# Designing an antibody Fv against S-adenosylmethionine decarboxylase

The target is S-adenosylmethionine decarboxylase from Bacteroidota, possibly one domain of it: MYQPGLHLICDCLSEETTQLSDFNACQILLNQLIESEGLSKIGEVYHNFPSGGFTGVVCLTESHISIHTWPEFGRITFDVFLSNYQKVNNQIAHRIYAKLIELFNANVIASHEINR

The starting Fv, with residues numbered sequentially along each chain and prefixed H: or L: (target residues have no prefix), is: VH: EVQLVESGGGLVQPGGSLRLSCAASGFTLGYRTMNWVRQAPGKGLEWVGEILSKRKGSTTHYAESVKGRFTISRDDSKNSLYLQMNSLKTEDTAVYYCARMNGPEFAGNILSASFDPWGQGTTVTVSS VL: DIVMTQTPLSLSVTPGQPASISCKSSQSLLNDYHFNALNWVLQKPGQSPQRLIYEASSRSSGVPDRFSGSGSGTDFTLKISRVEAEDVGVYYCMQTYGLITFGQGTKLEIK

Backbone model:
Amino acid sequence: MYQPGLHLICDCLSEETTQLSDFNACQILLNQLIESEGLSKIGEVYHNFPSGGFTGVVCLTESHISIHTWPEFGRITFDVFLSNYQKVNNQIAHRIYAKLIELFNANVIASHEINR
Amino acid sequence: EVQLVESGGGLVQPGGSLRLSCAASGFTLGYRTMNWVRQAPGKGLEWVGEILSKRKGSTTHYAESVKGRFTISRDDSKNSLYLQMNSLKTEDTAVYYCARMNGPEFAGNILSASFDPWGQGTTVTVSS
Amino acid sequence: DIVMTQTPLSLSVTPGQPASISCKSSQSLLNDYHFNALNWVLQKPGQSPQRLIYEASSRSSGVPDRFSGSGSGTDFTLKISRVEAEDVGVYYCMQTYGLITFGQGTKLEIK
């Protein structure tokens, strides 16, 4: 029986200009979480823009994490999507969400939960 | 860096009033829930009250021991938190700390809250 | 109100030896998202309180790894694997599940 995955979507603000301008801390954090939570990464793309800010997408088996920053607006959009194919990953999705908020010391504007 | 600095403590007679200030730097105070915590001489920590973030309507909540006598407010233009203390009692003698609430928010709820940073404290002495 | 009970209330430890502090809550601090709303706060002599552990087991920045928090629900423990002189102070557990309450504090001294 197909079980919907959990997709957490966040729009938030951050005053942490260093973390907003360079993907390195975010990449280290996500790599650590992927390993400790027992997830499997199959690919990733990170890019720092010359104007500041970065984009990052991590492709997991049957899921993904994406993040985009705009330091000039102090803004972050990110999403965490984990499938529930062989086990329930909802708690893992919330933990990753929480750690991303912590990394940026972010203030949430909007958050959404979608089962898909 | 992120800092909180309290001021306005002093000696006051029972029944008097005092206003404490907490100046924030390194973050926008109105984006966070802020708290007052006090510590009577030789005693433990006691929560006094909170003011929620601007986005949550700046709603205030108080410990029963101070409800109706203390008022928490915020001035966004000065990035400052205030504690107005009226009808003071000798039992209100304490060091007063302000503290910033941290914690990821999801669906209007904080998933797990903590206090960081704390201010240095300001001393209030209520005696005859 | 959620009552927080710490044991022991006082602890005298030889430097280099371990220490353990228990905190029990009158109700579960595990929320619907499976986070424990339990914190450990340290107040060193003459200083203001500082965050030590949050979410039951996460160390605050700059806290040495000899400090560890564990537990879930109603029973929580703070351990120091090897006590150092700088660890003296009063340790409080604090819950943020409901209206914030603190344990009584545990005073750590060097023997």

All structures and binding outcomes here come from a predictive model, and none has been measured.

## Heavy-chain loops H3 and H1

What happens when we change H:Phe106 to Arg in CDR-H3? Predicted binding is greatly reduced, and the starting Fv remains our working design. The phenylalanine lies against the target's Leu8, His94, Tyr97 and the strand from Ser111 to Glu113. With arginine the Fv cannot be placed reliably, so there are no new contacts to read. A likely reason is the cost of burying a charge in a partly hydrophobic site.

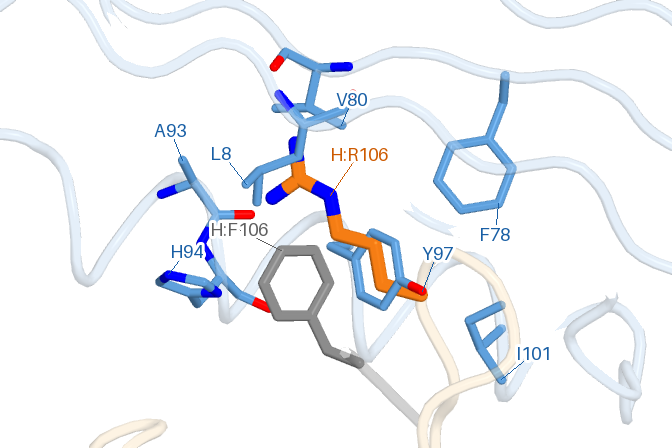
H:Phe106 to Arg, overlaid on the earlier pose, with the old side chain gray, the new one orange and target residues including Leu8, His94 and Tyr97 blue. These views use one predicted model apiece and draw its polar contacts as dashes; the text goes by what most predictions agree on, which may be fewer bonds.

How about H:Pro104 to Ala, in the same loop? This change is predicted to boost binding, and we carry it forward. Alanine rests on the target helix at Ala98 and Ile101, just as proline does. Elsewhere, H:Arg32 settles against Asn105, H:Phe106 leaves His94, and L:Glu55 nears the similarly charged Glu102. Proline's ring restricts the backbone, so removing it may let the loop sit more comfortably.

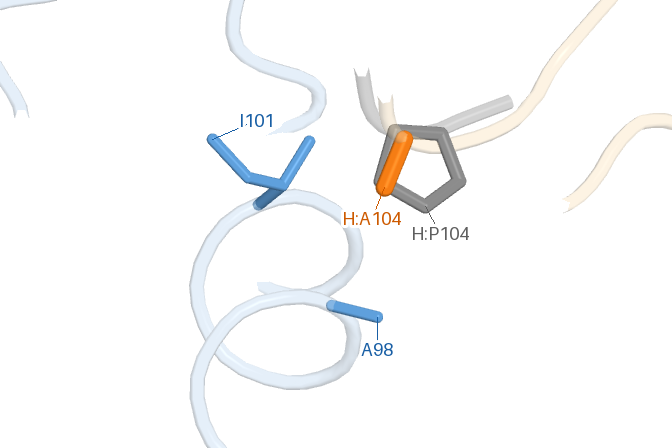
H:Pro104 to Ala, beside target Ala98 and Ile101.

Over in CDR-H1, what would you expect from H:Arg32 to Leu? Computed binding goes down, so arginine stays. Arginine hydrogen-bonds to both the backbone and the side chain of the target's Asn105, whereas leucine only grazes that residue. Losing these polar contacts probably outweighs a new hydrogen bond between L:Ser58 and Lys99.

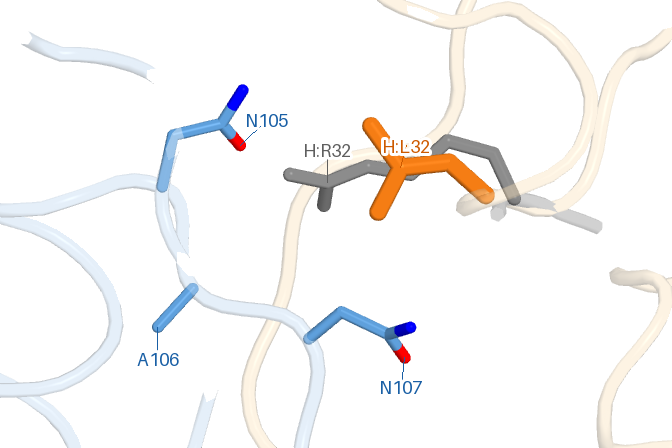
H:Arg32 to Leu, with target Asn105, Ala106 and Asn107.

Does removing a methyl group matter, as in H:Ala107 to Gly? Predicted binding is essentially unchanged, and we keep alanine. This CDR-H3 position hydrogen-bonds to the target's Ser111 through its backbone, which glycine does too. The methyl appears to contribute little.

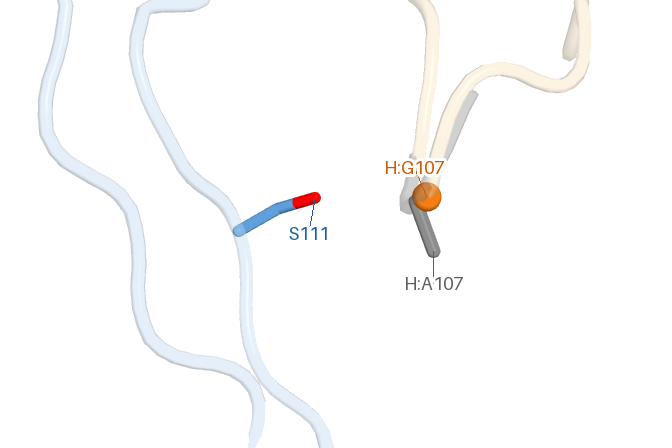
H:Ala107 to Gly, next to target Ser111.

Suppose we change H:Phe106 to Leu: which way does it go? Predicted affinity increases, and this candidate becomes the working design. Leucine keeps the contacts with Leu8, Tyr97 and Glu113 and gives up Ser111 and His112, while H:Tyr31 gains contact with the target's Leu13. Touching more residues need not mean fitting better. The site may prefer a side chain that is hydrophobic, unlike arginine, yet more compact than an aromatic ring.

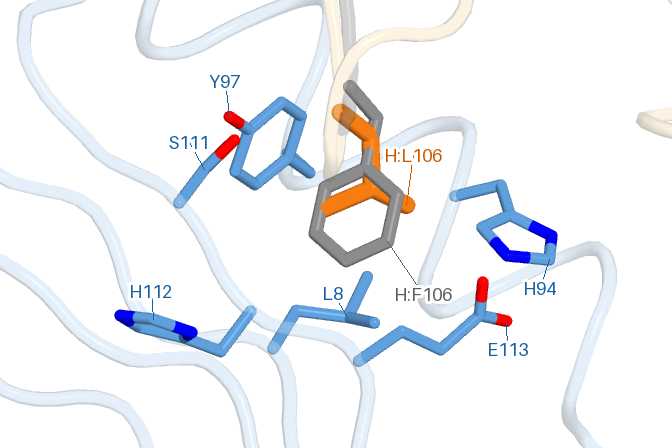
H:Phe106 to Leu, among target Leu8, His94, Tyr97, Ser111, His112 and Glu113.

## CDR-H1 and the target's asparagines

What if one positive residue replaces another, with H:Arg32 to Lys? Computed binding holds about level, and arginine is retained. Lysine reproduces the hydrogen bonds to Asn105 and also bonds to Asn107, suggesting that either long, charged donor serves here.

Elsewhere, H:Tyr31 loses Leu13 and L:Ser58 bonds to Lys99. The target's Glu102 trades its hydrogen bond with L:Tyr54 for a salt bridge with L:Arg51 and is no longer close to L:Glu55.

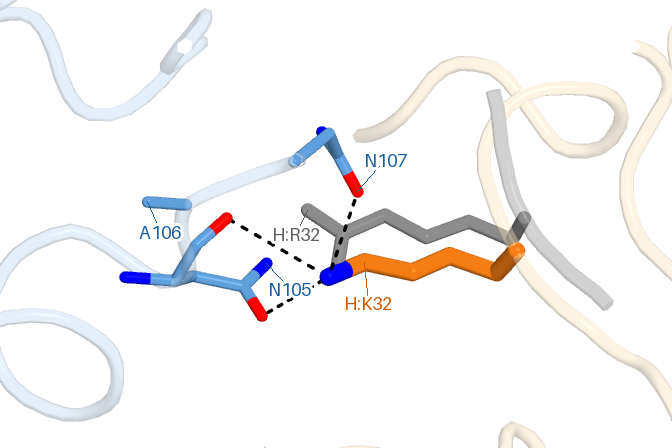
H:Arg32 to Lys, with target Asn105, Ala106 and Asn107.

Next door, what comes of H:Tyr31 to Leu? Predicted affinity hardly moves, so tyrosine stays. Tyrosine lies against Leu13 and Asn107, and its backbone hydrogen-bonds to Asn107, while leucine merely brushes both. These contacts seem to bear little of the load.

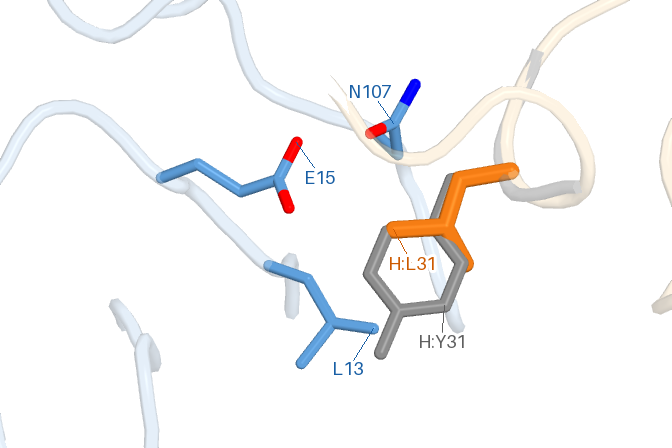
H:Tyr31 to Leu, near target Leu13, Glu15 and Asn107.

## Charged side chains of the heavy loops

How does the CDR-H3 change H:Glu105 to Ile fare? It is predicted to diminish binding and is set aside. The backbone hydrogen bond to Tyr97 survives, but contact with the target's Val108 is lost, and the light chain rearranges around Glu102 and Lys99 as it does in the lysine candidate. A hydrophobic neighbour such as valine evidently does not guarantee that a hydrophobic replacement will suit.

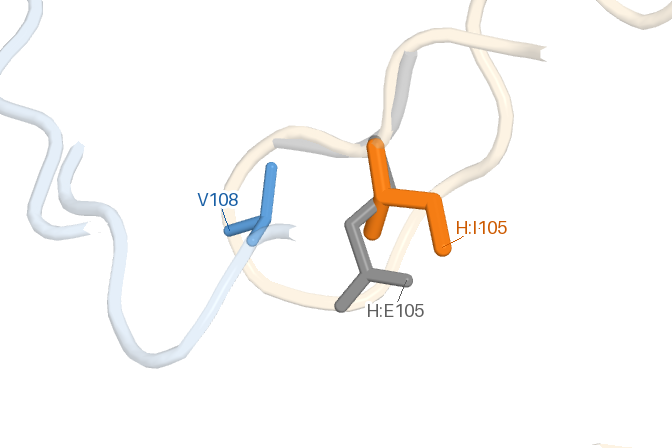
H:Glu105 to Ile, beside target Val108.

And H:Glu105 to His? Computed binding goes down sharply, and glutamate stays. Histidine keeps both the backbone bond to Tyr97 and the contact with Val108. The bond from L:Tyr54 to Glu102 disappears, but the lysine candidate loses it too with no net penalty, so the contacts do not explain this drop. Both replacements suggest that glutamate's negative charge or flexible, unbranched stem matters.

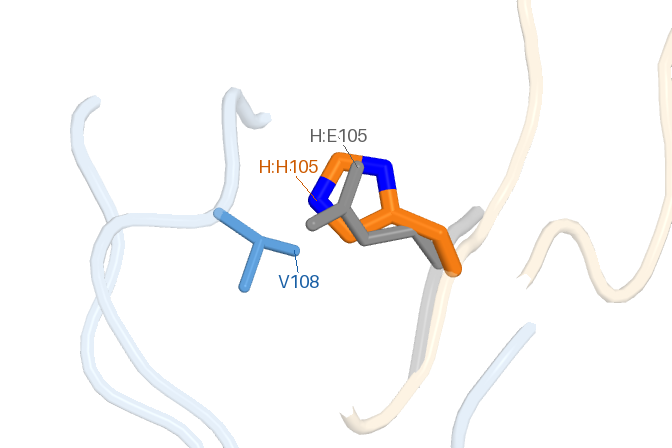
H:Glu105 to His, beside target Val108.

Back in CDR-H1, what does H:Arg32 to Tyr do? Predicted affinity decreases, and the working design stands. Tyrosine keeps a hydrogen bond to the backbone of Asn105 but loses the one to its side chain. Arginine and lysine make that bond and carry a positive charge, while leucine and tyrosine do neither, so either feature could account for the pattern.

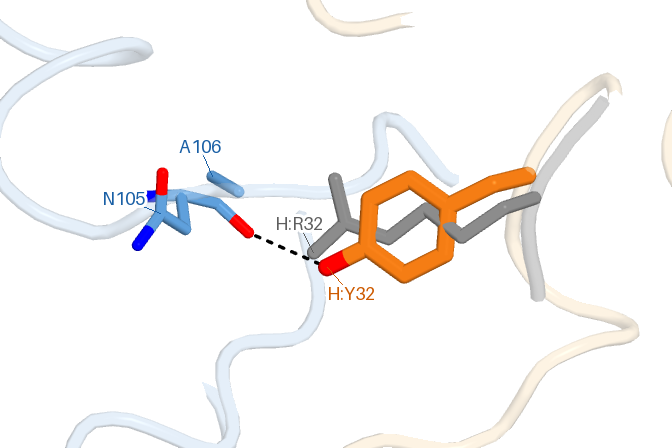
H:Arg32 to Tyr, with target Asn105 and Ala106.

## The N-terminal side of CDR-H3

What follows from adding a side chain, with H:Gly103 to Ile? Predicted binding is improved, and the change joins the working design. Like glycine, isoleucine only skims Ile101 and Ala106, so direct contact offers no explanation.

Further away, L:Arg51 forms a salt bridge with Glu102, L:Ser58 bonds to Lys99, and L:Glu55 no longer crowds Glu102. L:Tyr54 loses its bond to Glu102, and H:Tyr31 no longer leans on Asn107. The same light-chain shift appears in candidates that bring no gain, so it is unlikely to be the whole story. Perhaps replacing a flexible glycine steadies the loop.

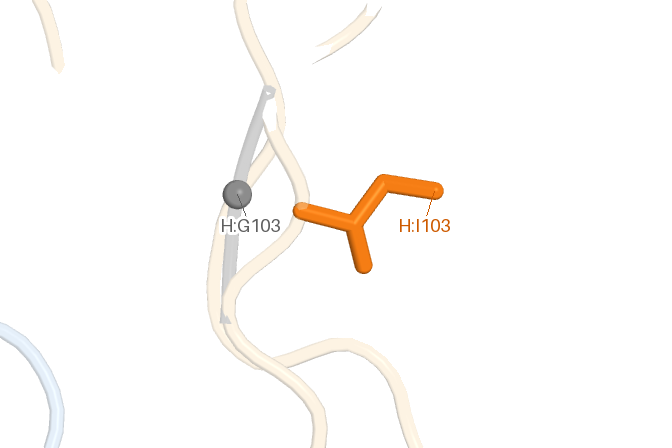
H:Gly103 to Ile, with no target residue near enough to be drawn.

Earlier in that loop, what about H:Arg100 to Thr? Computed binding stays much the same, and the change is not kept. Arginine makes only glancing contact with the target's Asn105, and threonine makes no consistent contact, so there is apparently little to lose.

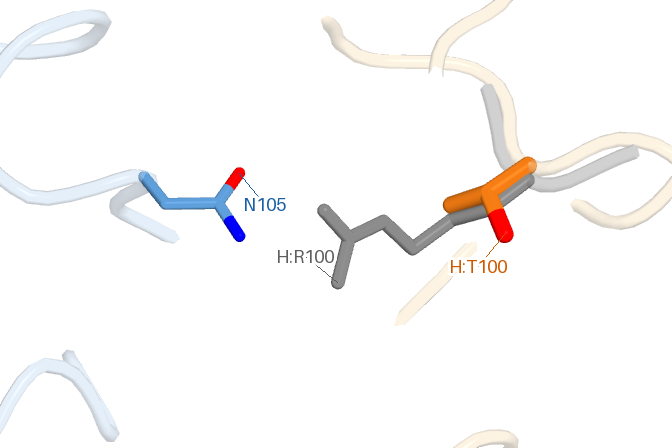
H:Arg100 to Thr, shown with target Asn105.

## The surrounding loops H1, H2 and L1

Where does H:Thr28 to Ile leave us? Predicted binding is about unchanged, and threonine remains. The backbone hydrogen bond to the target's Glu15 persists, while the side-chain bond goes with the hydroxyl. H:Tyr31 also loses contact with Glu15, and H:Arg32 exchanges its bond to the Asn105 side chain for a salt bridge with Glu15, which may compensate.

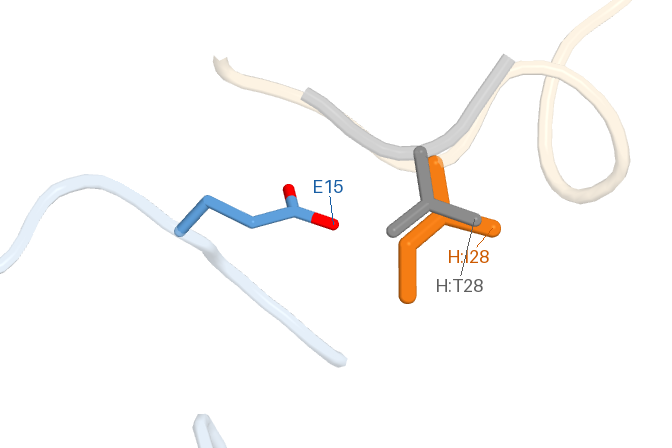
H:Thr28 to Ile, next to target Glu15.

In CDR-H2, what is your guess for H:Arg55 to Asn? Predicted affinity is roughly steady, so we stay with arginine. It lies along Ile109 and hydrogen-bonds to that residue's backbone, whereas the shorter asparagine scarcely reaches Asn107 and Val108. This hold on the target strand looks dispensable.

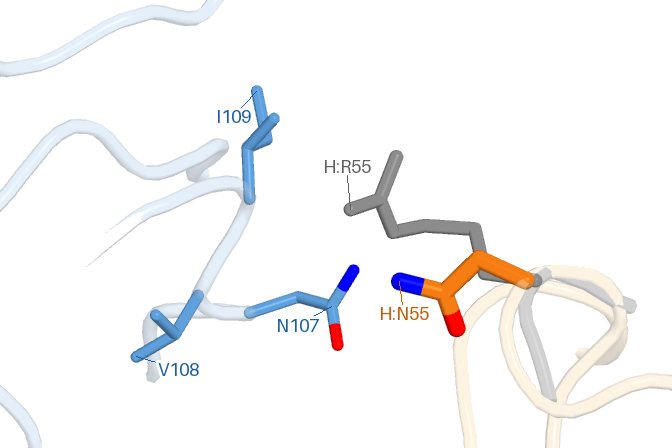
H:Arg55 to Asn, along target Asn107, Val108 and Ile109.

On the light chain, what is the effect of L:His34 to Thr? Computed binding shows no clear shift, and histidine is kept. Threonine still rests against the target's Gln91 but no longer hydrogen-bonds to it. The bond may be worth little because water can satisfy the same polar groups.

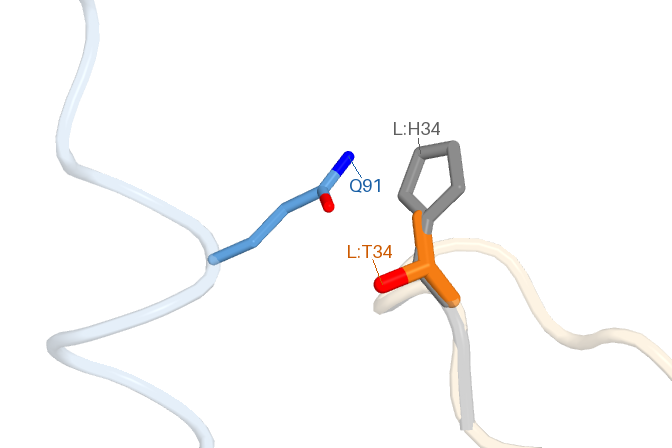
L:His34 to Thr, beside target Gln91.

## The interface as a whole

The best design overall combines H:Pro104 to Ala, H:Phe106 to Leu and H:Gly103 to Ile. Its predicted binding is greatly improved over the start, and its interface is modelled with confidence.

Its sequence is: VH: EVQLVESGGGLVQPGGSLRLSCAASGFTLGYRTMNWVRQAPGKGLEWVGEILSKRKGSTTHYAESVKGRFTISRDDSKNSLYLQMNSLKTEDTAVYYCARMNIAELAGNILSASFDPWGQGTTVTVSS VL: DIVMTQTPLSLSVTPGQPASISCKSSQSLLNDYHFNALNWVLQKPGQSPQRLIYEASSRSSGVPDRFSGSGSGTDFTLKISRVEAEDVGVYYCMQTYGLITFGQGTKLEIK

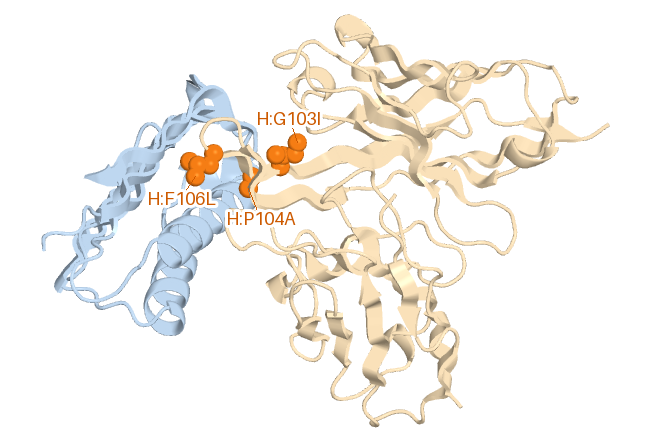
The final complex, with the target pale blue, the binder pale orange and the side chains that differ from the start as orange spheres.

So what does this target want from a binder? The predictions favor a CDR-H3 that spans the target helix bearing Tyr97, Ala98 and Ile101 and the neighbouring strands. Within that loop they prefer isoleucine to glycine at H:103, alanine to proline at H:104, glutamate at H:105 and a compact hydrophobic leucine at H:106. In CDR-H1 they favor a long, positive hydrogen-bond donor at H:32, either arginine or lysine, facing Asn105.

The light chain covers the same helix, with L:Tyr33 and L:Phe35 at His94 and L:Arg51 paired with Glu102, though no candidate tests those residues directly. H:28, H:31, H:55, H:100, H:107 and L:34 each tolerate the replacement tried. The predictions argue most strongly against arginine at H:106 and histidine at H:105, and also against isoleucine at H:105 and leucine or tyrosine at H:32.